The starting design is a 67-residue helical minibinder, modelled against a largely helical surface of FlaF, a flagellar biosynthesis regulator from Methylobacterium.

Target sequence: MSYALNAYARTSRSVMTPREAEAAVLTKAAQRLQIVRDDWANQTAELVPALNFNQKLWTILATASTEQDSPLPPEMKQSMVNLATFVFRRSIETMAEPAPEKLTAIININLNLAAGLSGR

Starting binder sequence: MTKLEKAKEKLRKKIEKAIKTGRNIPMFKFFLEQLDKAKTEQVFVMVKSSFEINQKKDPEKLLRELL

Modelled complex:
Amino acid sequence: MSYALNAYARTSRSVMTPREAEAAVLTKAAQRLQIVRDDWANQTAELVPALNFNQKLWTILATASTEQDSPLPPEMKQSMVNLATFVFRRSIETMAEPAPEKLTAIININLNLAAGLSGR
Amino acid sequence: MTKLEKAKEKLRKKIEKAIKTGRNIPMFKFFLEQLDKAKTEQVFVMVKSSFEINQKKDPEKLLRELL
């Protein structure tokens, strides 16, 4: 049972479309940040790792949007870069002066994008 | 010159070289700005890792590694 279930999970992940994978990772990153925001007193050690994970994701998204074979319209490509730079700037500000409310904008950006990718 | 300042200068030269060699991604100028402002190793590492990820050729593979 456990072996077959693990093999099935691996196979399902490999057939996930790029948009489904993006939405799943956006949600995962947002959930990590939500835990830090909502359990602030106990999550001191997780803040920087959660921010780094989310920044890694946004750099990947921004890079993909600017590739020459990307089908995105030019204004959408610019919007992805603008969002990524906002997230980057807010992440640095939060590392410098930690406060849980600073995470809310980052969380909402992730979840809104994930929702758009999943359901339009 | 401190260890951080030496590391920042090394990374700066890499980013400037990448801009000159034709993969002029709009974020590279942003990375230079953030690198200049970086006062801690934590911020420096975030800038460095972001630049290194931006340089890689297979963003879909990288994304799936985060799943």

All structures and binding effects here are computed rather than measured, and may be mistaken.

In the binder's second helix, Phe30, Phe31 and Gln34 gather around target Phe88. The third helix sets Met46 among target Leu51, Phe88 and Met95, and Ile53 against target Ile60. The fourth helix and tail lay Leu63, Leu66 and Leu67 around target Val25. Each mutant is built on and compared with the baseline, the best design so far.

The first mutant has tyrosine in place of Phe30, which lies against target Thr85, Phe88 and Arg89, and glutamate in place of third-helix Gln42, which grazes target Val48 and Met95. The modelled interface deteriorates. Tyr30 hydrogen-bonds to the target backbone at Thr85 and Arg89, and Glu42 meets target Val48. Stripping water from these polar groups may cost more than the contacts repay, though either edit could be responsible.

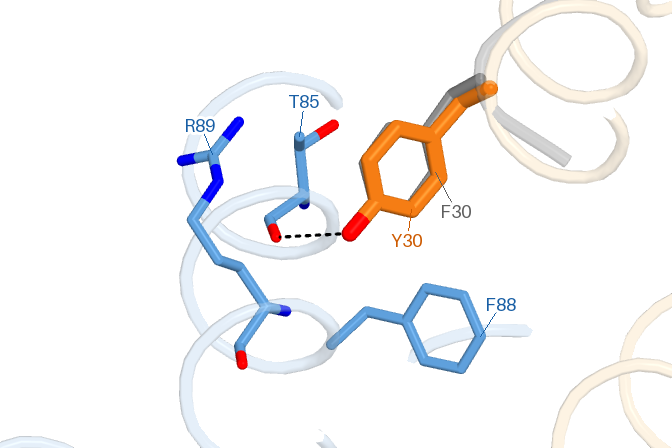
Tyrosine (orange) in place of Phe30 (gray), with target Thr85, Phe88 and Arg89 (blue). In every panel, a dashed line is a polar contact in that particular model; the description keeps to bonds found in a majority of the models.

Next come phenylalanine in place of Leu63, which touches target Ala21, Glu22 and Val25, and glutamate in place of Leu67, which covers target Met16, Ala21 and Val25. The result is a predicted loss. Phe63 additionally reaches target Leu57, but binder Glu67 makes little contact, and the tail loses its backbone hydrogen bond to target Lys28. A charge probably suits this nonpolar patch poorly.

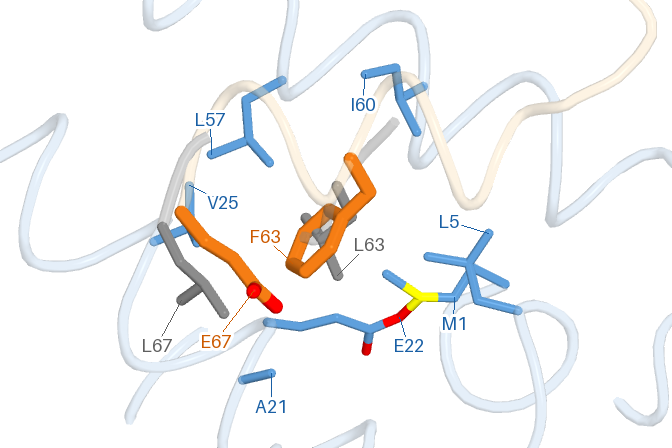
Phenylalanine in place of Leu63 and glutamate in place of Leu67, with target Ala21, Glu22, Val25 and Leu57.

Alanine in place of the same Leu63 is paired with serine in place of Arg64, which hydrogen-bonds to the target backbone at Arg13 and Met16. The predicted loss is large. The binder can no longer be placed reliably, so no new contacts can be described. Shortening both side chains plausibly removes too much of the fourth helix's support.

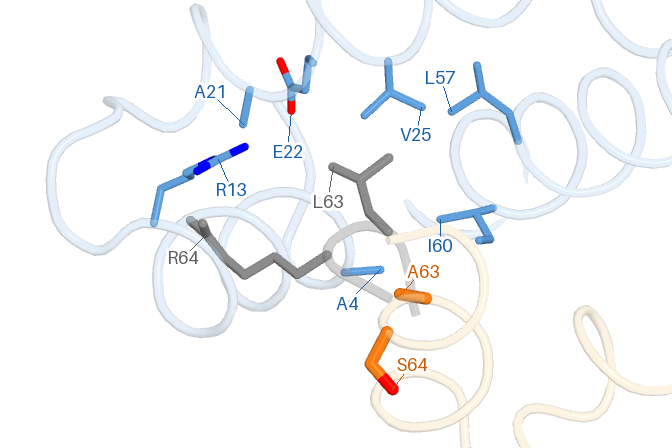
Alanine in place of Leu63 and serine in place of Arg64, with target Arg13, Ala21, Glu22 and Val25.

Another fourth-helix mutant has alanine in place of Leu62, which rests on target Ile60, and phenylalanine in place of Leu66, which sits among target Val25, Phe53, Lys56 and Leu57. The modelled interface deteriorates sharply. Ala62 hardly reaches target Ile60, which Phe66 now touches, and binder Pro59 and Leu63 both lose contacts. Moving bulk along the helix may upset how it lies.

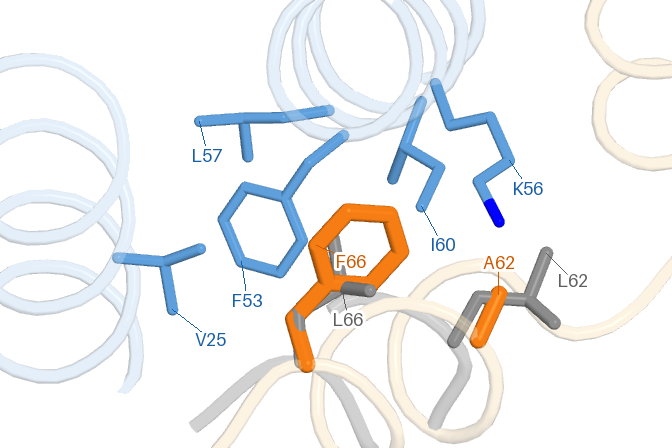
Alanine in place of Leu62 and phenylalanine in place of Leu66, with target Val25, Phe53, Leu57 and Ile60.

In the second helix, valine goes in place of Met27, which contacts target Ala62. This brings a predicted loss. Val27 only brushes target Thr66, suggesting that in this setting the short, branched side chain cannot span the gap that methionine crosses.

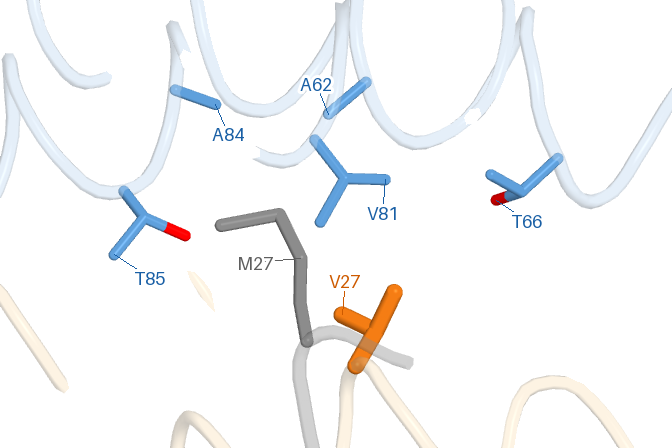
Valine in place of Met27, with target Ala62 and Thr66.

The same helix next takes glutamate in place of Pro26, which has no lasting target contact, and leucine in place of Phe30, beside target Thr85, Phe88 and Arg89. The modelled interface improves, and both edits enter the baseline. Glu26 reaches target Val81, while Leu30 keeps target Thr85 and Phe88. The added contact, a helix freed of proline or an easier fit for leucine could each contribute, but their effects are not separated.

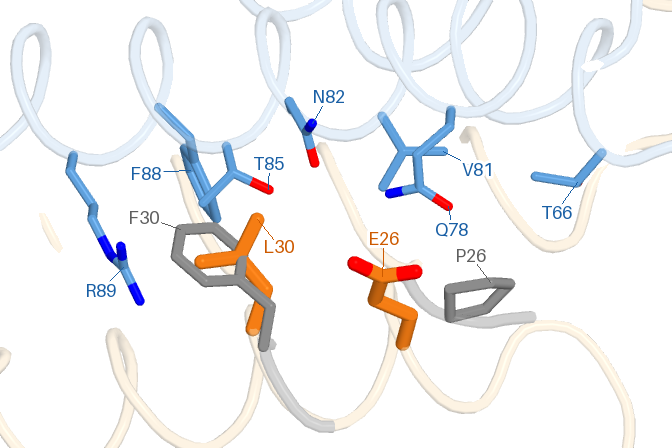
Glutamate in place of Pro26 and leucine in place of Phe30, with target Val81, Thr85, Phe88 and Arg89.

Glutamate in place of Leu67 now appears alone, removing the leucine that covers target Met16, Ala21 and Val25. The modelled interface deteriorates. The glutamate again makes only glancing contact, and the backbone bond to target Lys28 disappears. With the edit isolated, the case for a hydrophobic residue at the tail is stronger.

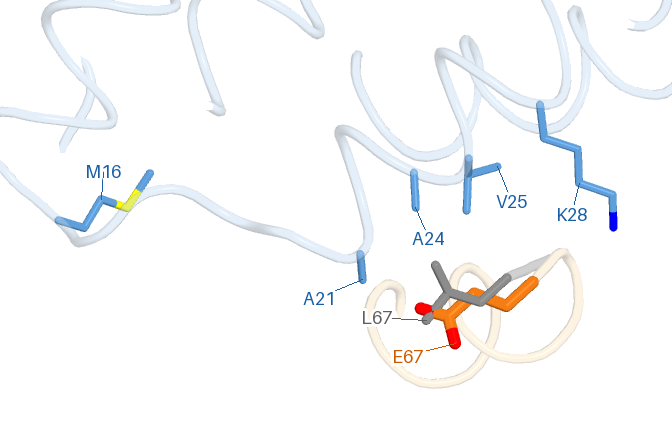
Glutamate in place of Leu67, with target Met16, Ala21, Val25 and Lys28.

Lysine in place of Arg64, which bonds to the backbone of target Met16, accompanies glutamine in place of Leu66, which contacts target Val25, Phe53 and Leu57. A predicted loss follows. Lys64 lacks the hydrogen bond, and Gln66 gives up target Leu57. New contacts elsewhere apparently cannot offset the missing bond, the amide in a nonpolar site, or both.

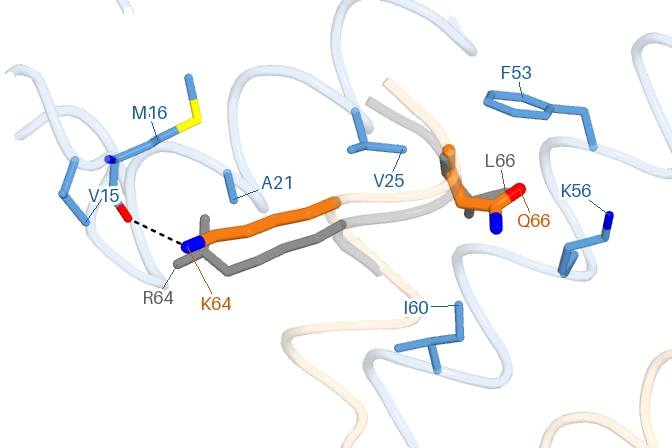
Lysine in place of Arg64 and glutamine in place of Leu66, with target Met16, Val25 and Phe53.

The third helix receives asparagine in place of Met46 and glutamine in place of Asn54. The methionine nestles among target Leu51, Asn52, Gln55, Phe88, Ser91 and Met95, while binder Asn54 hydrogen-bonds to target Thr63. Together the edits give a predicted loss. Asn46 bonds to target Asn52 and Gln55 but abandons the wider packing, and Gln54 touches target Thr59 and Thr63 without a hydrogen bond. The lost nonpolar contact at position 46 is a likely contributor.

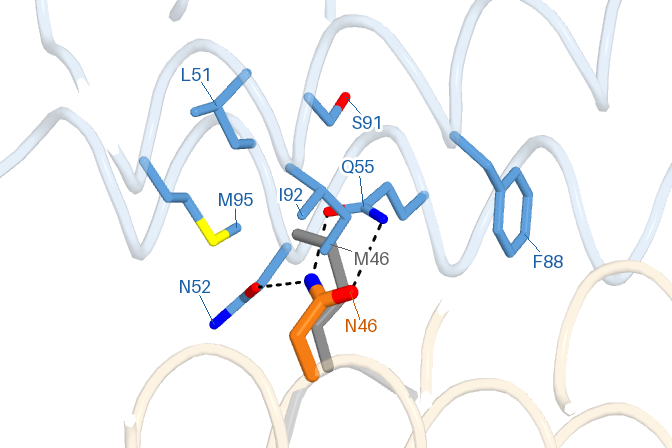
Asparagine in place of Met46, with target Leu51, Asn52, Gln55, Phe88 and Met95.

Arginine goes in place of Pro59, a fourth-helix residue resting on target Ala64. The modelled interface holds about level, and the edit is not kept. Arg59 lies along target Ile60 and Thr63 and forms a salt bridge with target Glu67. The cost of ordering and desolvating a long, charged side chain may cancel these additions.

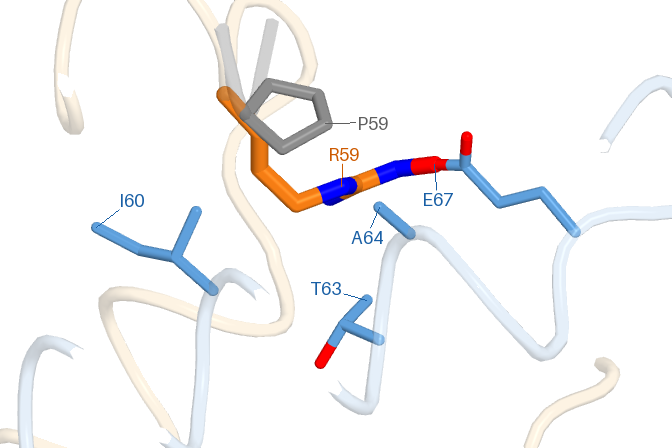
Arginine in place of Pro59, with target Ile60, Thr63, Ala64 and Glu67.

The next mutant has alanine in place of second-helix Glu33, the salt-bridge partner of target Arg89, and leucine in place of Met46, which spans target Leu51, Phe88 and their neighbors. The modelled interface deteriorates greatly. Ala33 makes no lasting contact, Leu46 misses target Leu51, Phe88 and Ser91, and binder Glu26 leaves target Val81. Both the charge pair and methionine's unbranched reach may matter.

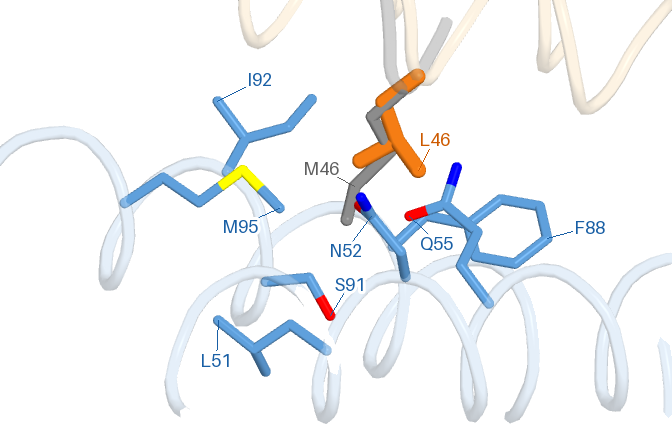
Leucine in place of Met46, with target Leu51, Phe88, Ser91 and Met95.

Glutamine in place of Ser50 lengthens a third-helix residue that, in this baseline, only skims target Gln55, Thr59 and Phe88. There is little predicted change, so serine stays. Gln50 hydrogen-bonds to target Gln55 and lies against the other two, while binder Met46 trades target Asn52 for Ile92. The added contacts do not explain the flat result.

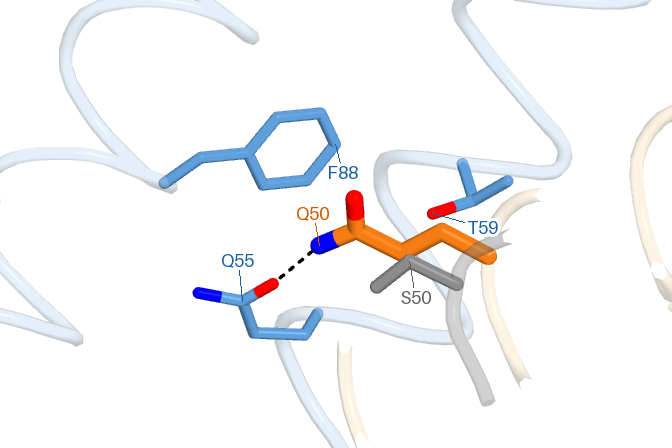
Glutamine in place of Ser50, with target Gln55, Thr59 and Phe88.

Phenylalanine in place of Gln42, at the fringe of target Val48 and Met95, comes with methionine in place of Leu63, over target Ala21, Glu22 and Val25. The pair produces a large predicted loss. Phe42 scarcely meets target Val48, while Met63 extends its contacts to target Leu57, Ile60 and Leu61. An exposed ring or a strained methionine is conceivable, but the contacts offer no clear cause.

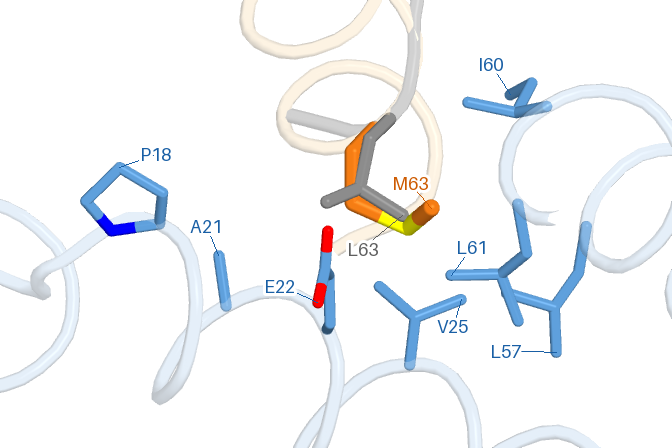
Methionine in place of Leu63, with target Ala21, Val25, Leu57, Ile60 and Leu61.

Alanine in place of Asn54 removes the third-helix amide that hydrogen-bonds to target Thr63. The result is a predicted gain, and the edit joins the baseline. Ala54 itself makes little contact, but binder Asn24 now bonds to target Thr63, and binder Met27 reaches target Thr59. A small, helix-favoring residue probably lets these neighbors settle against the target.

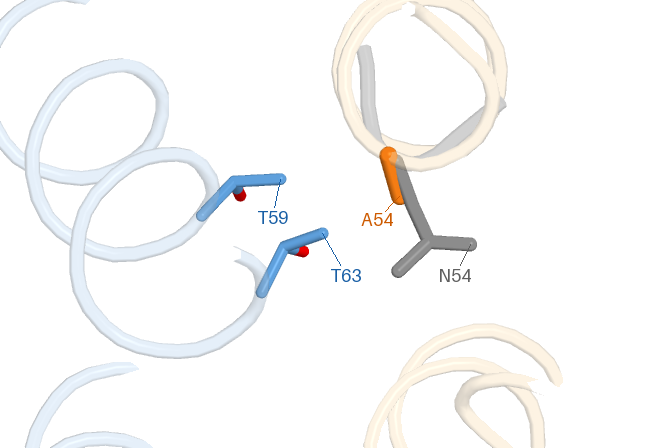
Alanine in place of Asn54, with target Thr59 and Thr63.

Valine in place of Met27, which now touches target Thr59, Ala62 and Phe88, is combined with arginine in place of Pro59, still on target Ala64. The modelled interface is about as good as before, and neither edit is kept. Val27 meets target Ala62 and Thr63. Arg59 pairs with target Glu67 and hydrogen-bonds to target Thr63, while binder Asn24 loses its bond there. Arginine may compensate for valine, or this baseline may tolerate valine better.

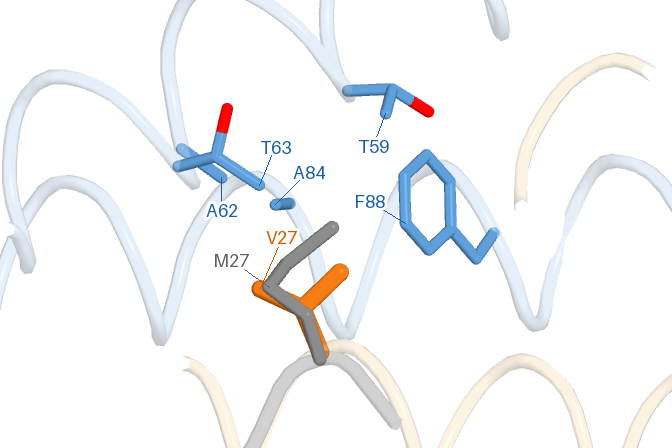
Valine in place of Met27, with target Thr59, Ala62, Thr63 and Phe88.

Phenylalanine in place of Leu63 returns by itself, at the site formed by target Ala21, Glu22 and Val25. No clear gain or loss is predicted, and leucine remains. The ring adds target Leu57 and Ile60, but binder Pro59, Arg64 and Leu67 each give up a contact. The extra bulk seems to be accommodated at its neighbors' expense.

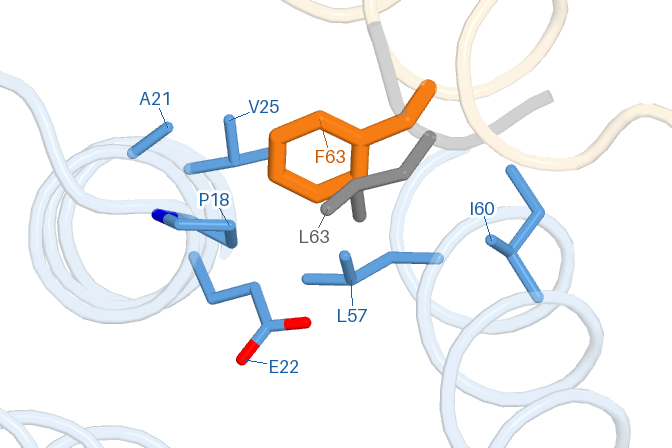
Phenylalanine in place of Leu63, with target Ala21, Val25, Leu57 and Ile60.

In the loop before the second helix, lysine goes in place of Arg23, which forms a salt bridge with target Glu67. The predicted outcome is essentially unchanged, and the baseline keeps arginine. Lys23 preserves the bridge, although binder Asn24 loses touch with target Thr63. Either positive side chain appears to serve.

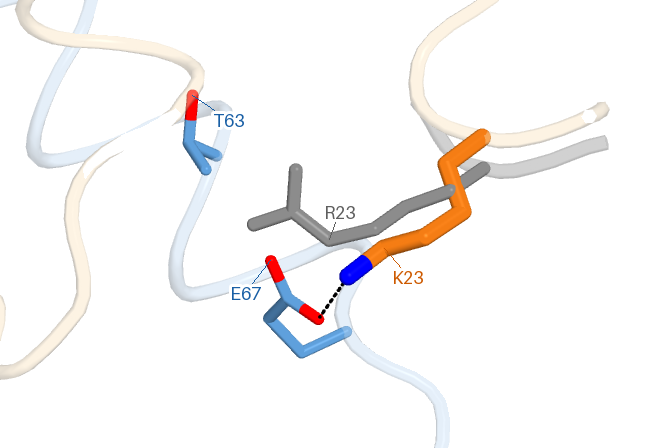
Lysine in place of Arg23, with target Thr63 and Glu67.

Tyrosine in place of that salt-bridging Arg23 is joined by phenylalanine in place of Leu67, which covers target Met16, Ala21 and Val25. The modelled interface deteriorates. Tyr23 offers target Glu67 a hydrogen bond but no charge. Phe67 adds target Ala24, while binder Arg64 loses its bond to the backbone of target Met16. The missing salt bridge or crowding at the tail could be responsible.

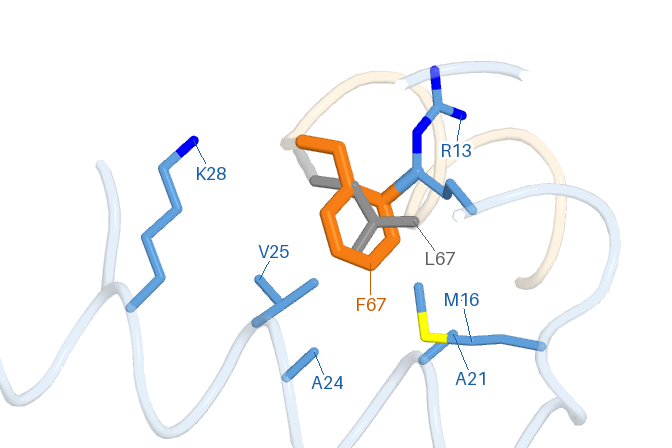
Phenylalanine in place of Leu67, with target Met16, Ala21, Ala24 and Val25.

The best design overall carries glutamate in place of Pro26, leucine in place of Phe30 and alanine in place of Asn54. Its interface is confidently modelled, and its predicted gain over the start is large.

Final binder sequence: MTKLEKAKEKLRKKIEKAIKTGRNIEMFKLFLEQLDKAKTEQVFVMVKSSFEIAQKKDPEKLLRELL

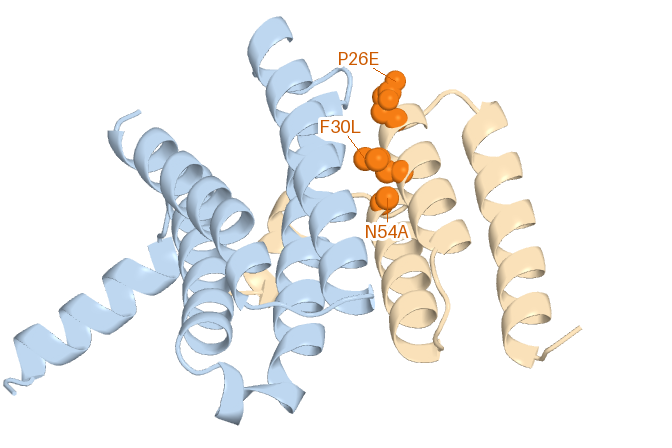
The final complex, with the target in pale blue, the binder in pale orange and the side chains that differ from the start as orange spheres.

Against FlaF, the predictions favor a binder that covers two largely nonpolar patches. Around target Val25, binder Leu63, Leu66 and Leu67 carry the packing, flanked by Leu62 and the backbone-bonding Arg64; phenylalanine is tolerated at position 63 without benefit. Around target Phe88, the favored arrangement has long, flexible methionines at binder positions 27 and 46, with Glu26 and Leu30 supported only as a pair. Between the patches, a small residue at binder position 54 appears to give Asn24 access to target Thr63. The best models also keep a positive side chain at binder position 23 for target Glu67 and a negative one at position 33 for target Arg89.

The predictions argue most directly against a negative side chain at binder position 67. Less certainly, since the evidence comes from paired edits, they disfavor trimming the fourth-helix leucines to alanine or putting amides at binder positions 46 and 66. They favor preserving the existing hydrophobic fit over adding hydrogen bonds, salt bridges or bulk for their own sake.